The target is a bacterial cupin domain-containing protein.

Target sequence: MRVTRIYTGDDGKTHAEEYDVPLTSQRGATELSDPVDVASVQFRRTSPDYFIDWHTAPRRQYVITLAGESEVEIGDGSVIRLHPGHILLAEDTTGQGHISRAVGVDDRISIFLPLVEQ

Starting binder: NPPPFSDKEQKAAIIRYNRAERRANANPKSKRARRALRRARRRVEKIIKASGVKDLADLMQILIGV

The two are predicted to dock like this:
Amino acid sequence: MRVTRIYTGDDGKTHAEEYDVPLTSQRGATELSDPVDVASVQFRRTSPDYFIDWHTAPRRQYVITLAGESEVEIGDGSVIRLHPGHILLAEDTTGQGHISRAVGVDDRISIFLPLVEQ
Amino acid sequence: NPPPFSDKEQKAAIIRYNRAERRANANPKSKRARRALRRARRRVEKIIKASGVKDLADLMQILIGV
């Protein structure tokens, strides 16, 4: 189960890493991760005319795409495609941030899961 | 009732604030950069108050998301 994490590097720019979620326990037919506490769940429908220039993530959060597509451009100019089934962990709350834009002509359906702040 | 700020105006104010913050951080001795950041912050603070949201993060969550 792949997650793309974006974060602010020491250069003040957004970087990306990809990792597989550790499934550390098994209960019969089910493998489980450690639980992650979230503050809320927010459901979003976004039209295809969406474009937001360089900005930071409002808070540390998961963004899960269910339908439609978007792109996130980061500090080195590389582009992350947010397709159906993609899981983003957005942690670039400072620095340059990223650009977000819709791809295609369909509405995007996503789930937004802010982490509990410490 | 129509909001005192359009969505376009609110998004633009957030983008300007982020840009001004980056410039001030990159130029910590610049009075020009600090003044620009203060203006951009005041604009955003006014929008937050008019919107009734708690803070900038909540405003960004509504208008921008990621």
């Amino acid at each position: 189960m792949r997650v793309t994490r974006i974060y602010t590097g020491d250069d003040g720019k957004t970087h990306a890493e990809e990792y597989d979620v550790p499934l550390t326990s098994q209960r019969g037919a089910t493998e489980l991760s450690d639980p992650v506490d979230v503050a809320s769940v927010q459901f979003r429908r976004t039209s295809p005319d969406y474009f937001i220039d360089w900005h930071t993530a409002p808070r540390r959060q998961y963004v899960i795409t269910l339908a439609g597509e978007s792109e996130v451009e980061i500090g080195d100019g590389s582009v992350i495609r947010l397709h159906p089934g993609h899981i983003l962990l957005a942690e670039d709350t400072t620095g340059q941030g990223h650009i977000s834009r819709a791809v295609g002509v369909d509405d995007r359906i996503s789930i937004f899961l802010p982490l509990v702040e410490q | 009732n129509p909001p005192p700020f359009s969505d376009k105006e609110q998004k633009a104010a957030i983008i300007r604030y982020n840009r001004a913050e980056r410039r001030a951080n990159a130029n910590p001795k610049s009075k020009r950069a600090r003044r620009a950041l203060r203006r951009a912050r005041r604009r955003v603070e006014k929008i937050i108050k008019a919107s009734g949201v708690k803070d900038l993060a909540d405003l960004m969550q509504i208008l921008i998301g990621v």

Every structure and outcome here reflects a computer model's view of the interface, and none is a laboratory measurement.

Q: What happens if we swap the binder's isoleucine 15 to phenylalanine?

A: Computed binding stays about level, so the starting binder remains the working design. Ile15, in helix 1, only grazes the target's Ile52, Asp53 and Trp54. The aromatic ring rests more fully against Ile52, but this and a few shifts elsewhere bring no net benefit.

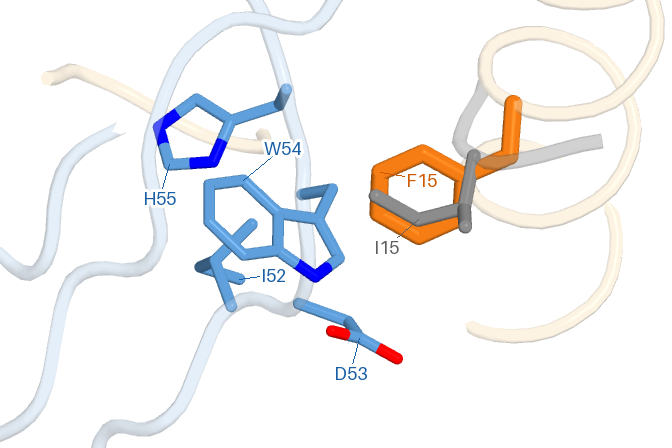
Isoleucine 15 to phenylalanine, with the old side chain gray, the new one orange, and target Ile52, Asp53, Trp54 and His55 blue. In every panel, a dashed line is a polar contact in that particular model; the text counts only contacts that most of the models share.

Q: What about valine 66 to methionine, at the tip of the binder's tail loop?

A: The prediction hardly moves, and valine stays. Val66 lies against the target's Val63, Leu88 and His98. Methionine also reaches target Val72, Leu82 and Phe112, so this greasy pocket seems to accept a longer side chain without rewarding it.

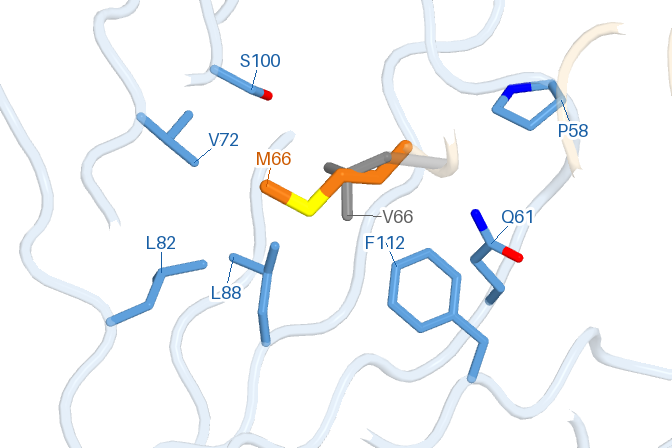
Valine 66 to methionine, among target Val72, Leu82, Leu88 and Phe112.

Q: In the binder's helix 3, how does glutamine 61 to isoleucine fare?

A: It comes out behind in the prediction and is dropped. The glutamine leans on target Arg59 and hydrogen-bonds to the target's own Gln61. Isoleucine's side chain cannot make that bond, which may explain the loss, though its position is too uncertain to describe new contacts.

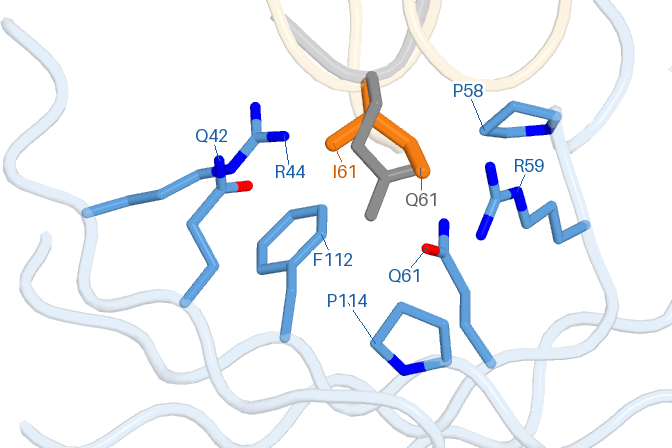
Glutamine 61 to isoleucine, near target Gln42, Arg59 and Gln61.

Q: Suppose the tail gains a side chain, with glycine 65 to aspartate?

A: Computed binding goes up, and this becomes the working design. Glycine offers just a backbone hydrogen bond to target Gln61. Aspartate forms a salt bridge with target Arg108, hydrogen-bonds to Thr46, nestles against Tyr50 and Phe112, and makes backbone bonds with Tyr50 and Ser100. The gain plausibly comes from placing a carboxylate beside both a positive charge and a hydroxyl.

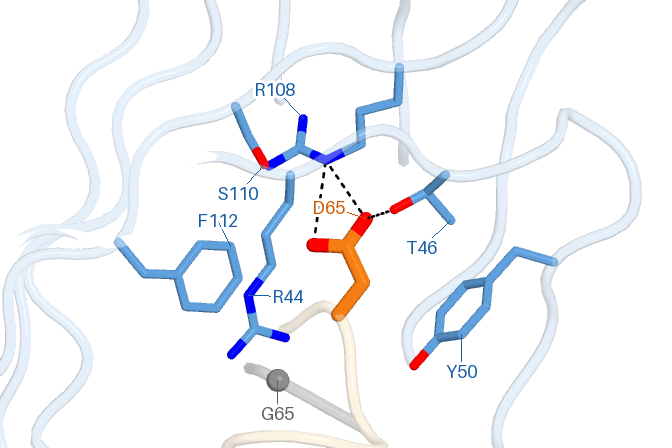
Glycine 65 to aspartate, with target Thr46, Tyr50, Arg108 and Phe112.

Q: With Asp65 in place, what does valine 66 to tyrosine do next door?

A: It ties in the prediction and is not kept. Tyrosine retains valine's contacts with target Val63, His98 and Phe112, reaches Val72, Leu88 and Ala90, and hydrogen-bonds to target Gln61. However, the backbone bonds to target His55 and His98 give way to others, so gains and losses may cancel.

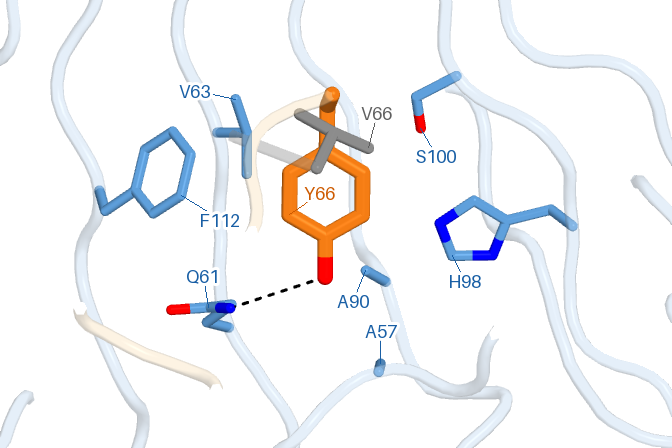
Valine 66 to tyrosine, with target Gln61, Val63, Ala90 and His98.

Q: Back in helix 1, what follows from isoleucine 15 to valine?

A: The result is expected to be a much stronger binder, and Val15 joins the working design. Both side chains sit against the target's Ile52 and Asp53, so the contacts do not explain why removing one carbon matters so much.

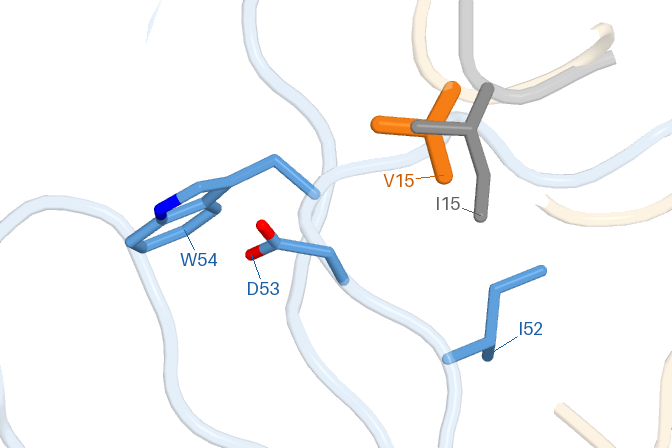
Isoleucine 15 to valine, beside target Ile52, Asp53 and Trp54.

Q: How does the tail respond to isoleucine 64 to phenylalanine?

A: Computed binding goes down, so isoleucine remains. Either residue touches target Ile52 and His55 and makes a backbone bond with Arg44. Elsewhere, binder Val15 loses touch with target Ile52 and the tail's backbone bonds rearrange, suggesting that the bulkier ring displaces its neighbours.

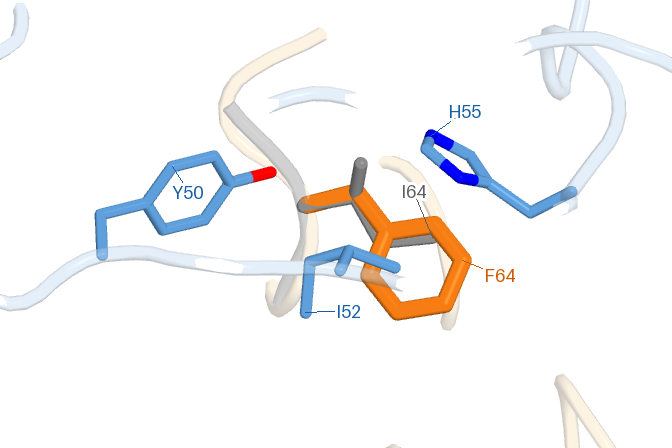
Isoleucine 64 to phenylalanine, beside target Tyr50, Ile52 and His55.

Q: What if the binder takes on a negative charge, with glutamine 61 to aspartate?

A: We expect a weaker binder, and the swap is set aside. Glutamine hydrogen-bonds to target Arg59 and Gln61 in the working design. Aspartate makes a salt bridge with Arg59 but gives up target Gln61, while binder Val66 loses its backbone bond to target His98. The charge pair apparently cannot repay those losses.

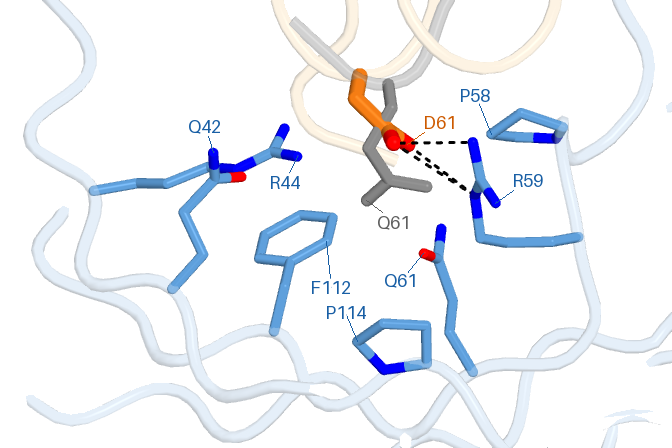
Glutamine 61 to aspartate, near target Arg44, Arg59 and Gln61.

Q: Now that the binder carries Val15, how does valine 66 to tyrosine turn out?

A: Again the prediction is about even, and valine is retained. Tyrosine adds a hydrogen bond to target Gln61 and contacts with Leu88 and Ala90, but forfeits valine's backbone bonds to His55 and His98. It looks like another even trade.

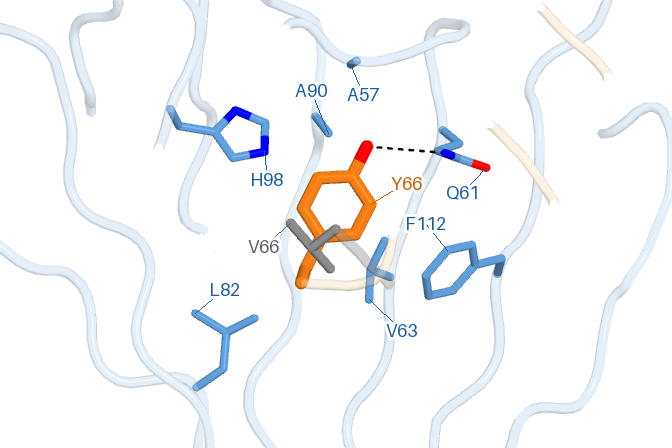
Valine 66 to tyrosine, among target Gln61, Val63, Ala90 and Phe112.

Q: What comes of a polar swap in the tail, isoleucine 64 to asparagine?

A: This trial comes out far behind in the prediction and is discarded. Asparagine keeps the contacts with target Arg44 and His55 but no longer covers Ile52. Binder Asp65 and Val66 also slip away from target Phe112 and Val63, respectively. Isoleucine's hydrophobic shape probably helps seat the whole tail.

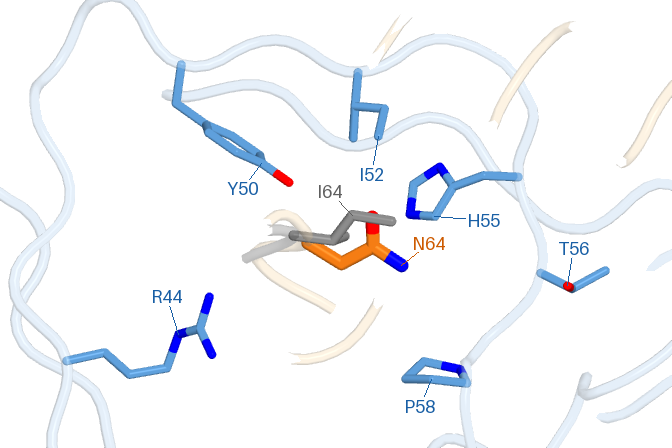
Isoleucine 64 to asparagine, with target Arg44, Ile52 and His55.

Q: And the binder's glutamine 61 to histidine?

A: Computed binding falls sharply, so glutamine stays. Histidine finds a hydrogen bond to target Gln42 and touches Pro114, but abandons the bonds to target Arg59 and Gln61. The rigid ring seems unable to stand in for a flexible amide.

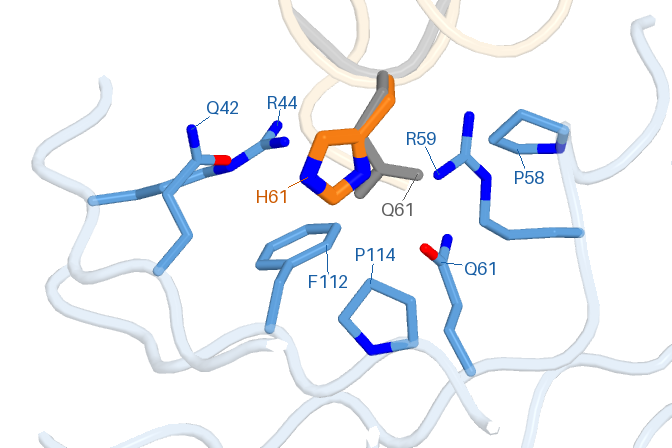
Glutamine 61 to histidine, near target Gln42, Arg59, Gln61 and Pro114.

Q: What would you predict for valine 15 to arginine in helix 1?

A: It is expected to be a much weaker binder and goes no further. Valine rests on target Ile52 and Asp53, whereas arginine cannot be placed reliably. A long, charged side chain may suit this patch poorly despite the nearby aspartate, but there are no dependable contacts to confirm that.

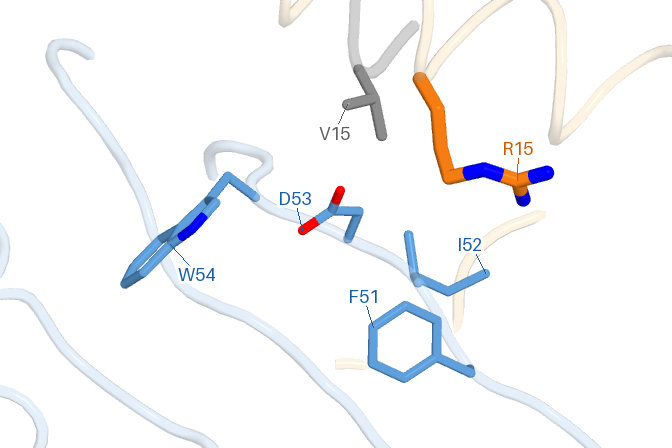
Valine 15 to arginine, beside target Phe51, Ile52, Asp53 and Trp54.

Q: How about glutamine 61 to arginine in helix 3?

A: The prediction puts it far behind the working design, which stands. Arginine lies along target Pro58 and Arg59 but lacks glutamine's hydrogen bonds to target Arg59 and Gln61. It also brings a positive charge close to Arg59, and repulsion likely adds to the cost.

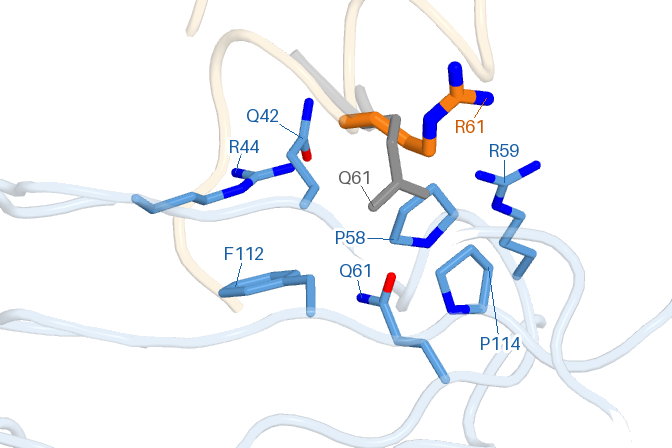
Glutamine 61 to arginine, near target Pro58, Arg59 and Gln61.

Q: At the tail's tip, what is the effect of valine 66 to isoleucine?

A: Computed binding is essentially unchanged, and the swap is not adopted. Isoleucine preserves the backbone bonds to target His55 and His98 while trading Val63, Leu82 and Phe112 for Val72 and Leu88. One set of hydrophobic partners appears as good as the other.

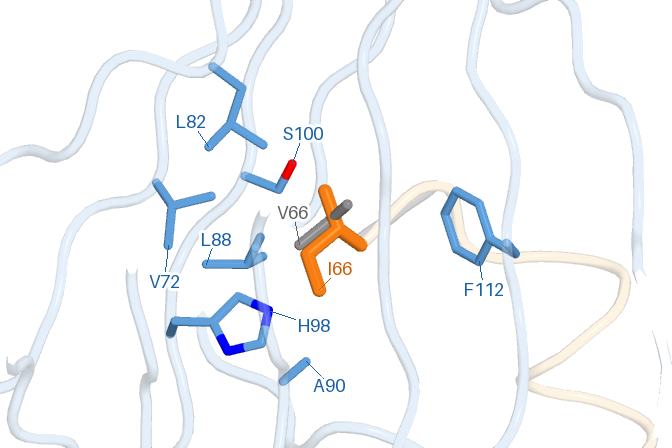
Valine 66 to isoleucine, among target Val72, Leu82, Leu88 and His98.

Q: What happens with the binder's aspartate 58 to alanine?

A: Predicted binding drops, so aspartate is kept. From helix 3, Asp58 forms a salt bridge with target Arg59, while alanine makes no lasting contact. Binder Ala57 also loses its backbone bond to Arg59, suggesting that the charge pair helps hold this helix in place.

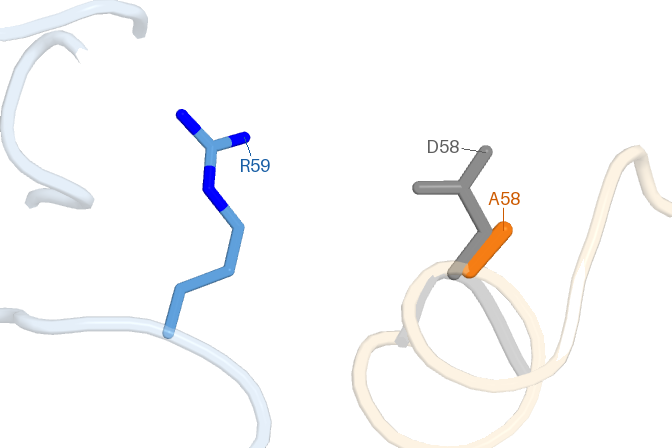
Aspartate 58 to alanine, with target Arg59.

Q: One turn along that helix, what does isoleucine 62 to valine do?

A: The two finish about level in the prediction, and isoleucine stays. Each merely brushes target Arg44, so there is probably little at the interface for this swap to alter.

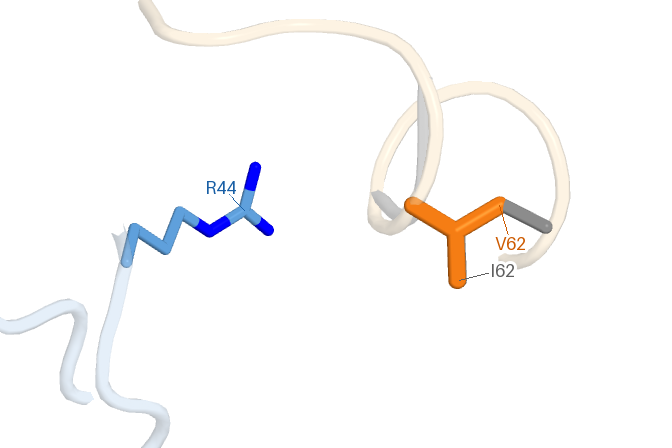
Isoleucine 62 to valine, with target Arg44.

Q: In helix 1, how does asparagine 18 to glutamine fare?

A: It comes out ahead in the prediction and enters the working design. Asparagine hydrogen-bonds to the backbone of target Thr56. Glutamine keeps that bond and adds one to the threonine's side chain, presumably through its longer reach. Elsewhere, binder Lys11 gains a bond to the backbone of target Phe51, while binder Arg22 loses one to that of target Gln96.

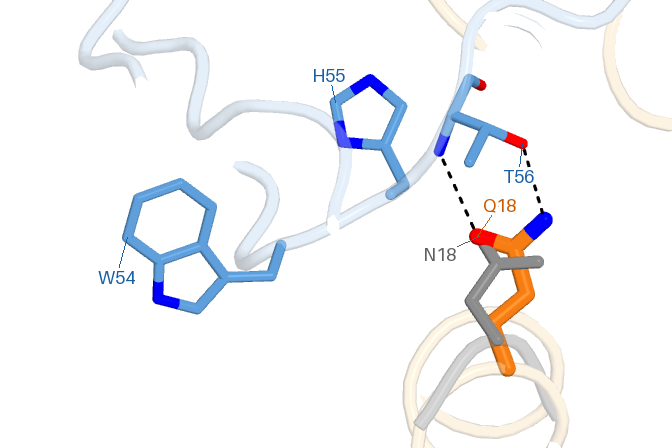
Asparagine 18 to glutamine, beside target Trp54, His55 and Thr56.

The best design overall combines glycine 65 to aspartate, isoleucine 15 to valine and asparagine 18 to glutamine. Its interface is modelled with confidence, and it is expected to be a much stronger binder than the start.

Its sequence: NPPPFSDKEQKAAIVRYQRAERRANANPKSKRARRALRRARRRVEKIIKASGVKDLADLMQILIDV

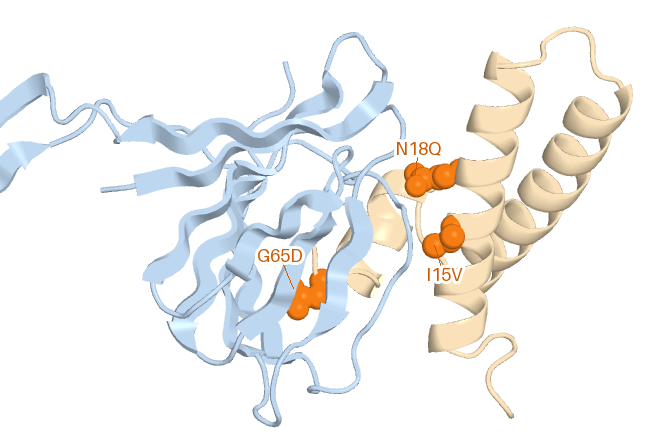
The whole final complex, with the target pale blue, the binder pale orange, and binder Val15, Gln18 and Asp65 as orange spheres.

So what does this target want? In the binder's tail, the predictions favor aspartate at 65, paired with target Arg108 and Thr46, and isoleucine at 64, against target Ile52 and His55, over either phenylalanine or asparagine. Position 66 occupies a tolerant hydrophobic pocket where valine is enough and the larger residues tried add nothing.

In helix 3, they favor a negative charge at 58 facing target Arg59, and glutamine at 61, whose neutral amide links target Arg59 and Gln61. Isoleucine, aspartate and especially histidine or arginine are best avoided at 61. In helix 1, they favor small, nonpolar valine at 15, where arginine is costly, and glutamine at 18, long enough to reach both the backbone and the side chain of target Thr56.